A phenylalanine on a strand, with helices to either side, marks the site we are studying on a response regulator receiver domain-containing protein from Pontibacter. The binder is a nanobody, numbered sequentially along its chain.

The target sequence: MNKLTNILLVDDDPIANYVNKTLLEKIDGVEQVTTAPNGKVALQLLEQQTSPNNTPDLILLDINMPVMNGIEFMQAYKELAIEGKETIKVIILTTSNHPRDLACFTDLPIAGFLNKPLTSGKISGLLDEHFPA

The starting nanobody: QVKLQESGGGLVQPGESLTLSCAVSVRRGYVLTMGWYRQAPGKQREMVASIEKYEPPNYLDSVKGRFTVSRDNTKNTVKLQMNSLKPEDTAIYYCNAQIIARGRYEEYWGQGTQVTVSS

A model of the two together, with the target as the first chain:
């Protein structure tokens, strides 16, 4: 039974990171919310983890970021060898009104999509689906 | 393969209730939007209710307050609770699912289930 204790939030907008981190920290059982400003930093954080206690249970990933965007991150993540990878839920944060734009993720190891902005209601729905009690 | 399996239609009296249910089976794909459309004889098919994952639902104005759509994202099941049914709700009701799979966006339809509200 997977518990949600560690979250990695990947977004280049520091205001979005602050607001979303505040919301996510209110979830019962969440011990750490780590932010990364782009896919490169997120990938580095995952590559440097040698302790299973620090592996995220959930990655919330924005698509449009400088340096390494969400698609480029997922392509590198697909090939990444880390302990516990198969239990990590990756949810893409999207603002797209065009569902065809999401089709590029169908061959990548994601758990799903969530439209921005992040809200308490959307968090509850995500928890019910991916981290059931 | 994507499969939609509908249930719950029937014949009722005005003011009564029905619940429609549709299960969406998909092996490799992501179900984005689910919903219900209806088509009365001689009329165009119209959206009755739609629901995107984690979002508030949308409704046809004439059913707001009487119909409630909900989805179970674990089972990919969509339900339409139809209360206070009227003769003008008589139609074939179709389940609809918008899915991305194999690099493509596709829309799928159920076979339809008849709802008849007698006058």
């Amino acid at each position: 039974m997977n518990k949600l204790t560690n979250i990695l939030l990947v977004d280049d907008d520091p205001i979005a990171n602050y607001v979303n981190k505040t919301l996510l920290e209110k979830i019962d059982g969440v011990e750490q919310v780590t932010t990364a400003p782009n896919g490169k930093v997120a990938l580095q954080l995952l590559e440097q983890q040698t302790s299973p206690n620090n592996t995220p249970d959930l990655i919330l990933l924005d698509i449009n970021m400088p340096v390494m965007n969400g698609i480029e991150f997922m392509q590198a993540y697909k090939e990444l060898a880390i302990e516990g990878k198969e239990t990590i839920k990756v949810i893409i944060l999207t603002t797209s009104n065009h569902p065809r734009d999401l089709a590029c993720f169908t061959d990548l190891p994601i758990a799903g999509f969530l439209n921005k902005p992040l809200t308490s209601g959307k968090i509850s729905g995500l928890l019910d689906e991916h981290f059931p009690a | 393969q994507v499969k939609l399996q509908e249930s719950g239609g029937g014949l009722v009296q005005p003011g009564e209730s029905l619940t429609l249910s549709c299960a969406v089976s998909v092996r490799r794909g992501y179900v984005l939007t689910m919903g219900w459309y209806r088509q009365a004889p001689g009329k165009q098919r119209e959206m009755v209710a739609s629901i995107e994952k984690y979002e508030p639902p949308n409704y046809l104005d004439s059913v707001k307050g009487r119909f409630t759509v909900s989805r179970d994202n674990t089972k990919n099941t969509v339900k339409l609770q139809m209360n206070s049914l009227k003769p003008e709700d008589t139609a074939i009701y179709y389940c609809n699912a918008q899915i991305i799979a194999r690099g493509r966006y596709e829309e799928y339809w159920g076979q339809g289930t008849q709802v008849t509200v007698s006058s």

Every structure here is modeled, and every effect on binding is an estimate untested by experiment. Each mutant is made from and compared with the best design so far, initially the starting nanobody.

Is predicted binding diminished in the mutant with Tyr30Met, Arg102Lys and Gly103Arg? Yes, it is. In CDR1, Met30 keeps the tyrosine's contacts with target Ile110, Gly112 and Phe113 and adds Ala111, but loses Thr106 and a hydrogen bond to the Ile110 backbone. In CDR3, position 102 still only grazes the target, while Arg103 gains a salt bridge to target Asp107. Losing the ring may outweigh that gain, though the mutations are not separated.

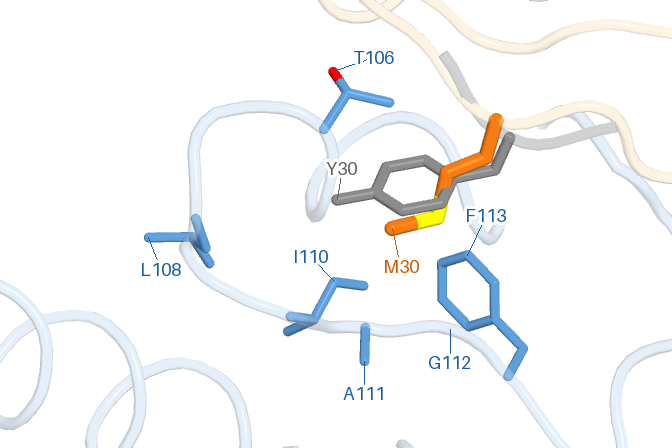
Tyr30Met, with the old side chain gray, the new one orange, and target residues including Thr106, Ile110 and Phe113 blue. The close-ups each come from a single predicted structure, whose polar contacts are dashed; the description keeps to bonds found in a majority of the models.

Weaker or stronger: the binder with Ile100Gln? Far weaker, by prediction. This CDR3 isoleucine rests against target Leu102, Ala103, Thr106 and Phe113, and with glutamine no reliable complex emerges. A polar amide probably suits this largely greasy patch poorly.

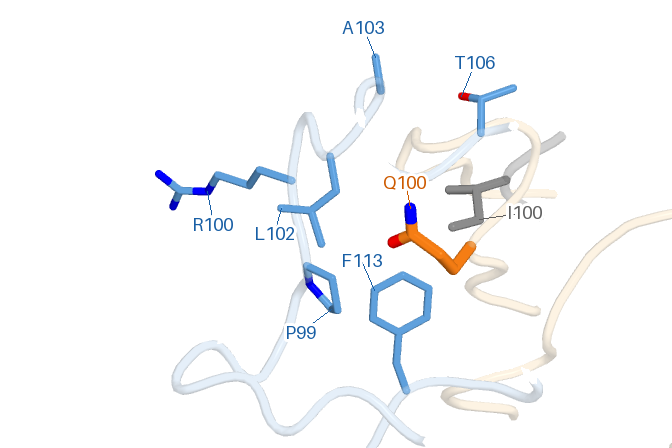
Ile100Gln beside target Leu102, Ala103, Thr106 and Phe113.

If you try Tyr54Gln, what do you anticipate? A steep decline is predicted. In CDR2, Tyr54 lies against target Leu114, Lys122, Gly125 and Leu126 and hydrogen bonds to Glu129. The mutant cannot be placed with confidence. Glutamine can also form hydrogen bonds, so what it lacks is likely the ring's breadth and reach.

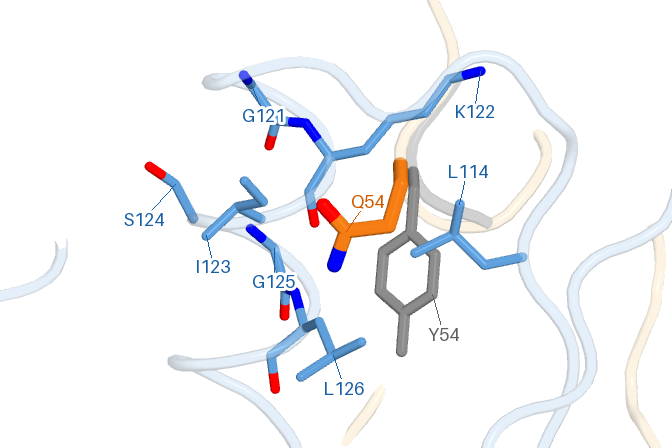
Tyr54Gln laid onto the earlier design's pose, near target Leu114, Lys122 and Leu126.

Does binding suffer with Tyr54Gln, Glu55Asn and Ile100Leu together? Yes, severely in the prediction, and the pose is uncertain. Besides changing both residues just discussed, this mutant neutralizes binder Glu55, which has a salt bridge to target Lys122 and a hydrogen bond to Asn115. Tyr54Gln alone could explain the result, so we learn little about its companions.

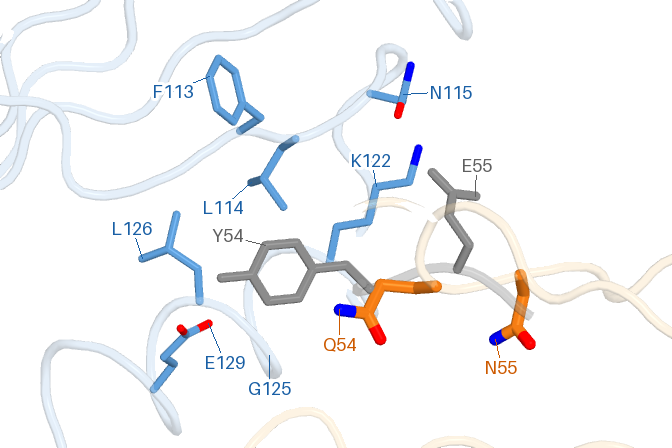
Tyr54Gln and Glu55Asn with target Asn115, Lys122 and Glu129.

Is the binder weaker or stronger with Leu32Met, Tyr54Arg and Ile100Phe? Much weaker, as modeled, with no dependable pose. Leu32 in CDR1 only brushes target Pro99, Leu102 and Phe113, so suspicion falls on the other two positions, where a flexible cation replaces a packed ring and a bulky ring replaces a compact isoleucine.

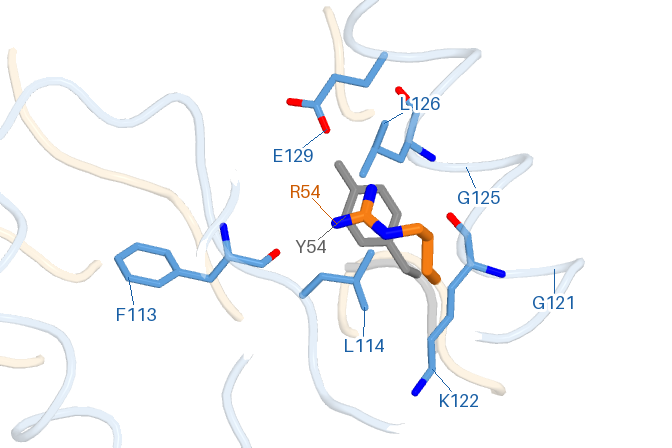
Tyr54Arg superimposed on the earlier design's pose, near target Leu114, Lys122 and Glu129.

What would you expect from Leu32Val, Glu52Gln, Lys53Gly and Tyr105Ala? A decline in computed binding. Val32 makes no lasting contact, and CDR2 loses both the Glu52 hydrogen bond to target Asn115 and the Lys53 salt bridge to target Glu129. In CDR3, Ala105 still meets target Pro99 but no longer Arg100. Binder Tyr54 also trades its hydrogen bond for packing against target Ile91, Phe113 and Glu129. No single loss can take the blame.

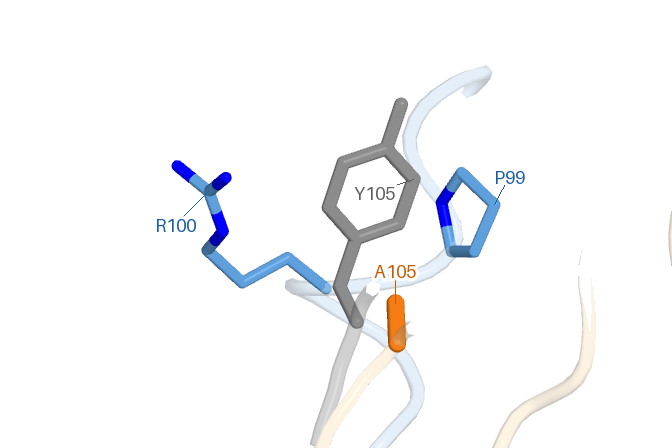
Tyr105Ala beside target Pro99 and Arg100.

Is binding diminished in the Tyr30Phe mutant? No, it is predicted to be enhanced, and this becomes the best design so far. Phe30 keeps the packing against target Thr106, Ile110, Gly112 and Phe113, giving up only the hydrogen bond to the Ile110 backbone. Perhaps that bond does not repay the cost of stripping water from the hydroxyl.

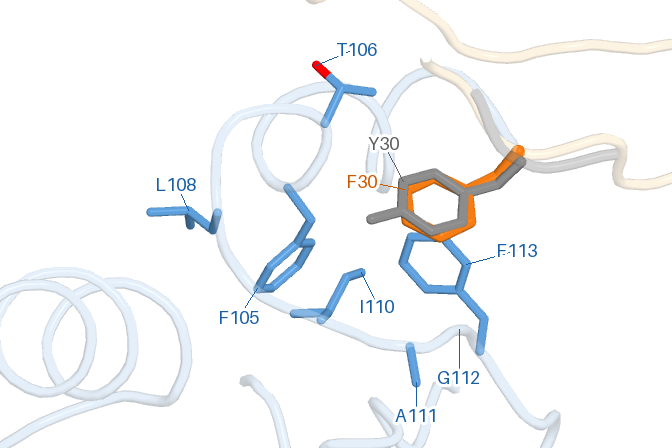
Tyr30Phe among target Thr106, Ile110, Gly112 and Phe113.

Weaker or stronger: adding Tyr54Glu, Ile100Phe, Ala101Phe and Gly103Met? Far weaker, says the prediction, which finds no convincing complex. The well-packed Tyr54 and Ile100 are both replaced, and bulk arrives at binder positions 101 and 103, both beside target Thr106. Glu54 might also be repelled by target Glu129.

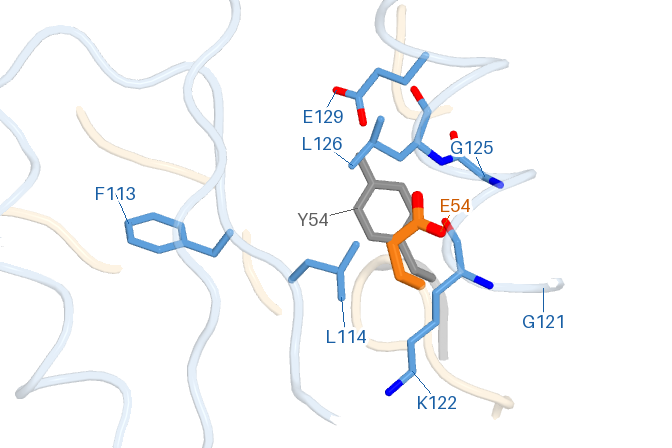
Tyr54Glu laid onto the earlier design's pose, near target Lys122, Leu126 and Glu129.

Suppose you try Leu32Ile, Glu52Val, Tyr54Trp and Arg102Thr: what follows? A large predicted decline, with the binder's placement unresolved. Binder positions 32 and 102 have little contact to lose, but Val52 cannot keep the side-chain hydrogen bond to target Asn115. Tryptophan, although aromatic, may be too large for the tyrosine's place.

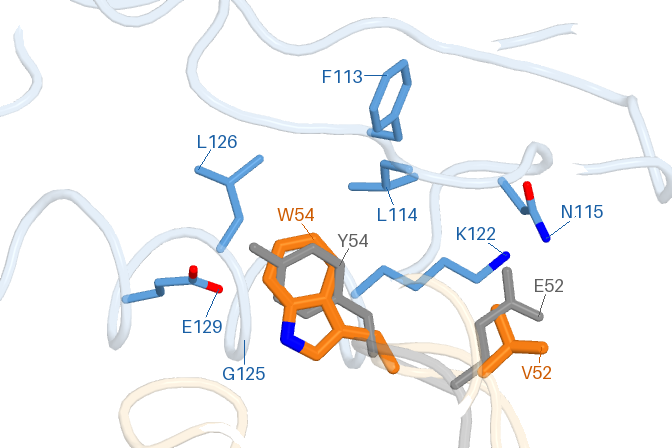
Tyr54Trp and Glu52Val with target Leu114, Asn115 and Glu129.

Do Leu32Met, Gly103Arg and Glu106Tyr diminish binding? No, modeled binding improves, and all three join Phe30 in the best design so far. Met32 settles against target Pro99 and Phe113, which leucine only skims. Arg103 keeps the glycine's backbone hydrogen bond to target Thr106, adding a salt bridge to Asp107 and a hydrogen bond to the Cys104 backbone. Binder Tyr106, like the glutamate before it, makes no stable contact.

Nearby, binder Phe30 gains target Ala111 and binder Ile100 gains target Pro99. Notice that Met32 and Arg103 each appeared in a losing mutant: a group's result need not apply to every member.

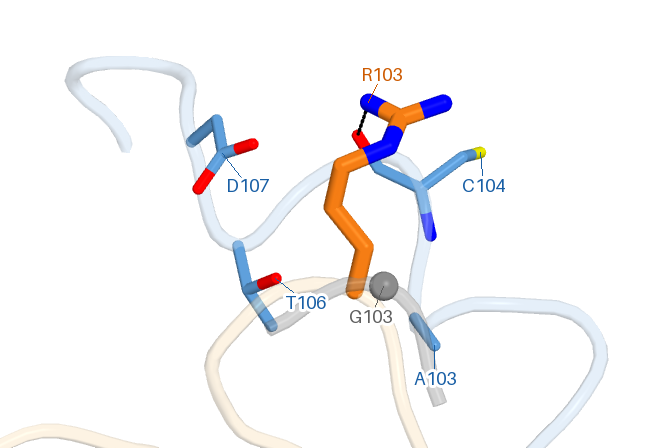
Gly103Arg beside target Cys104, Thr106 and Asp107.

Does Arg103Trp make the binder weaker or stronger? Much weaker, in the model. Trp103 still hydrogen bonds to target Thr106 and Asp107, but its salt bridge and the bond to Cys104 are gone. Binder Met32 loses its packing on target Pro99, and binder Ile100 on target Phe113. A new salt bridge from binder Arg28 to Asp107 does not compensate, suggesting that arginine's shape matters at 103 along with its charge.

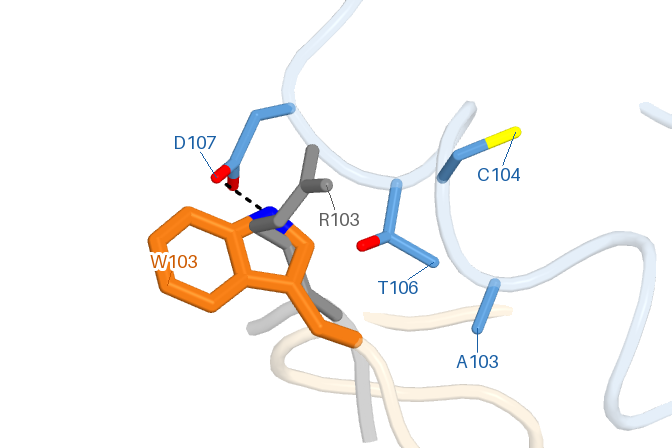
Arg103Trp with target Ala103, Cys104, Thr106 and Asp107.

What do you anticipate next door, with Arg102Asn? Essentially no predicted change, so Arg102 stays. Either side chain merely grazes target Thr106 and Asp107, which probably explains why this arginine is so much easier to replace than its neighbor.

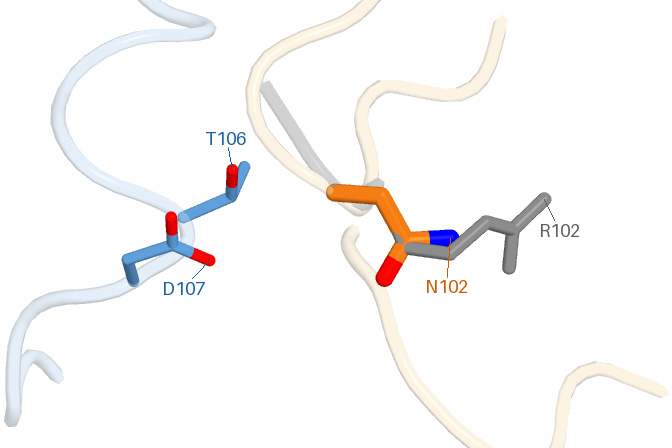
Arg102Asn beside target Thr106 and Asp107.

Is binding reduced by Gly29Ala, Thr33Ile, Lys53Gly and Glu55Asp? No, it is computed to strengthen, and all four are carried forward. In CDR1, position 29 remains out of steady contact, while Ile33 reaches target Pro99 as threonine does not. The shorter Asp55 keeps the links to target Asn115 and Lys122 and now also packs against Asn115. Gly53 forfeits the salt bridge to target Glu129, apparently an affordable loss in this company.

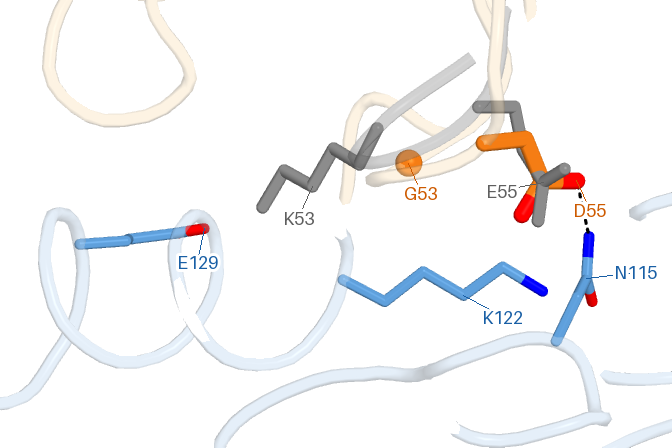
Glu55Asp and Lys53Gly with target Asn115, Lys122 and Glu129.

Weaker or stronger: the binder with Ile33Tyr? Far weaker, by prediction. Tyr33 loses the contact with target Pro99, and CDR2 loses hydrogen bonds as well, from Glu52 and Asp55 to target Asn115 and from Tyr54 to target Glu129. Tyr54 instead gains packing against target Ile91, Phe113 and Glu129, as though the larger residue at 33 shifts the binder.

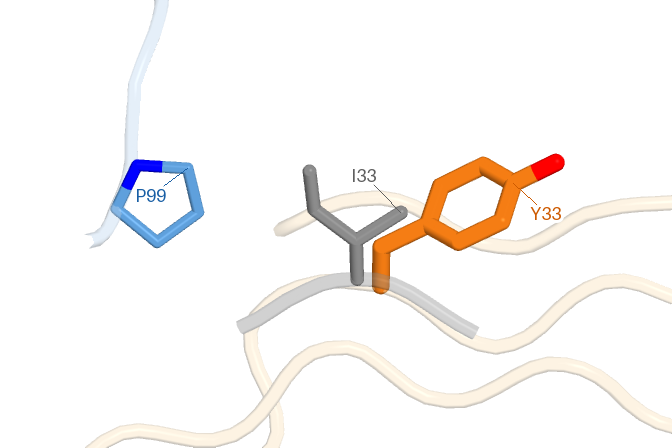
Ile33Tyr beside target Pro99.

If you try Phe30Tyr, Tyr54Asn and Arg102Thr, what happens? Expected binding falls sharply, and no trustworthy pose remains. Position 30 regains its less favored hydroxyl, and Asn54 is probably too small to cover target Leu114 and Leu126. Binder Arg102 by now has a backbone hydrogen bond to target Thr106, whose fate we cannot tell.

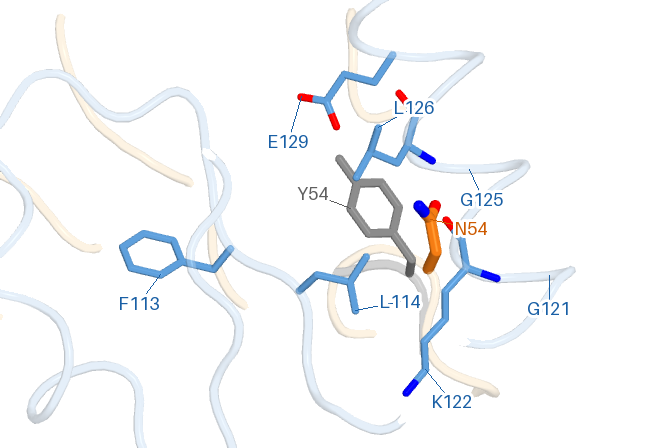
Tyr54Asn superimposed on the earlier design's pose, near target Leu114, Leu126 and Glu129.

Is binding diminished with Tyr54His, Gln98Arg and Arg102Trp? Yes, greatly, according to a prediction that leaves the pose in doubt. The smaller histidine may not reproduce the tyrosine's packing and its bond to target Glu129. Added bulk in CDR3 could also contribute, since Gln98 lightly touches target His98 and Pro99, and Arg102 adjoins target Thr106.

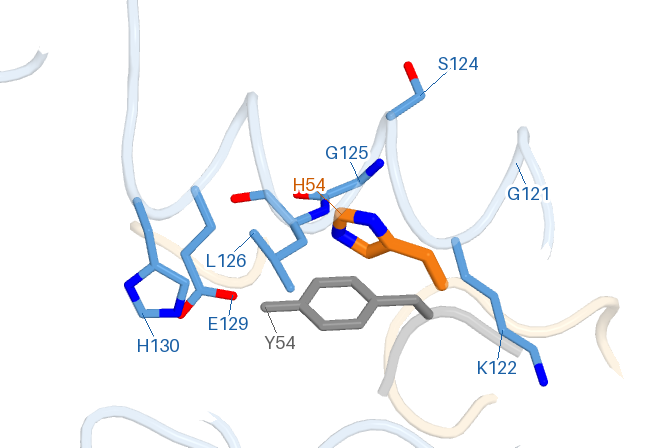
Tyr54His laid onto the earlier design's pose, near target Lys122, Leu126 and Glu129.

The best design overall carries Gly29Ala, Tyr30Phe, Leu32Met, Thr33Ile, Lys53Gly, Glu55Asp, Gly103Arg and Glu106Tyr. Its interface is modeled with confidence, and it is predicted to bind far better than the starting nanobody.

Its sequence: QVKLQESGGGLVQPGESLTLSCAVSVRRAFVMIMGWYRQAPGKQREMVASIEGYDPPNYLDSVKGRFTVSRDNTKNTVKLQMNSLKPEDTAIYYCNAQIIARRRYYEYWGQGTQVTVSS

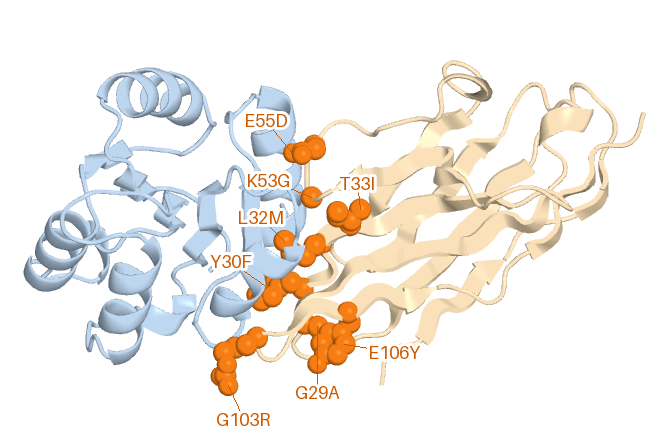
The whole final complex, with the target pale blue, the binder pale orange and side chains that differ from the start as orange spheres.

So what does this target want? The predictions favor nonpolar side chains around its Phe113 and Pro99: phenylalanine at binder position 30 and isoleucine at 100, each supported by a single mutation, and methionine at 32 and isoleucine at 33, which arrive within groups. They favor tyrosine at 54, spanning target Leu114 and Leu126 and bonding to Glu129. Around these, they favor binder Arg103 opposite target Asp107 and acidic residues at 52 and 55 near target Asn115 and Lys122, with binder Tyr105 resting on target Pro99 and Arg100.

They argue against glutamine at binder position 100, tyrosine at 33 and tryptophan at 103. Every mutant replacing Tyr54 also fares far worse, although only glutamine is tried alone. By contrast, the hydroxyl at 30 and the charges at 53 and 102 appear dispensable, so in these models a polar group earns its place only where it also fits the surface.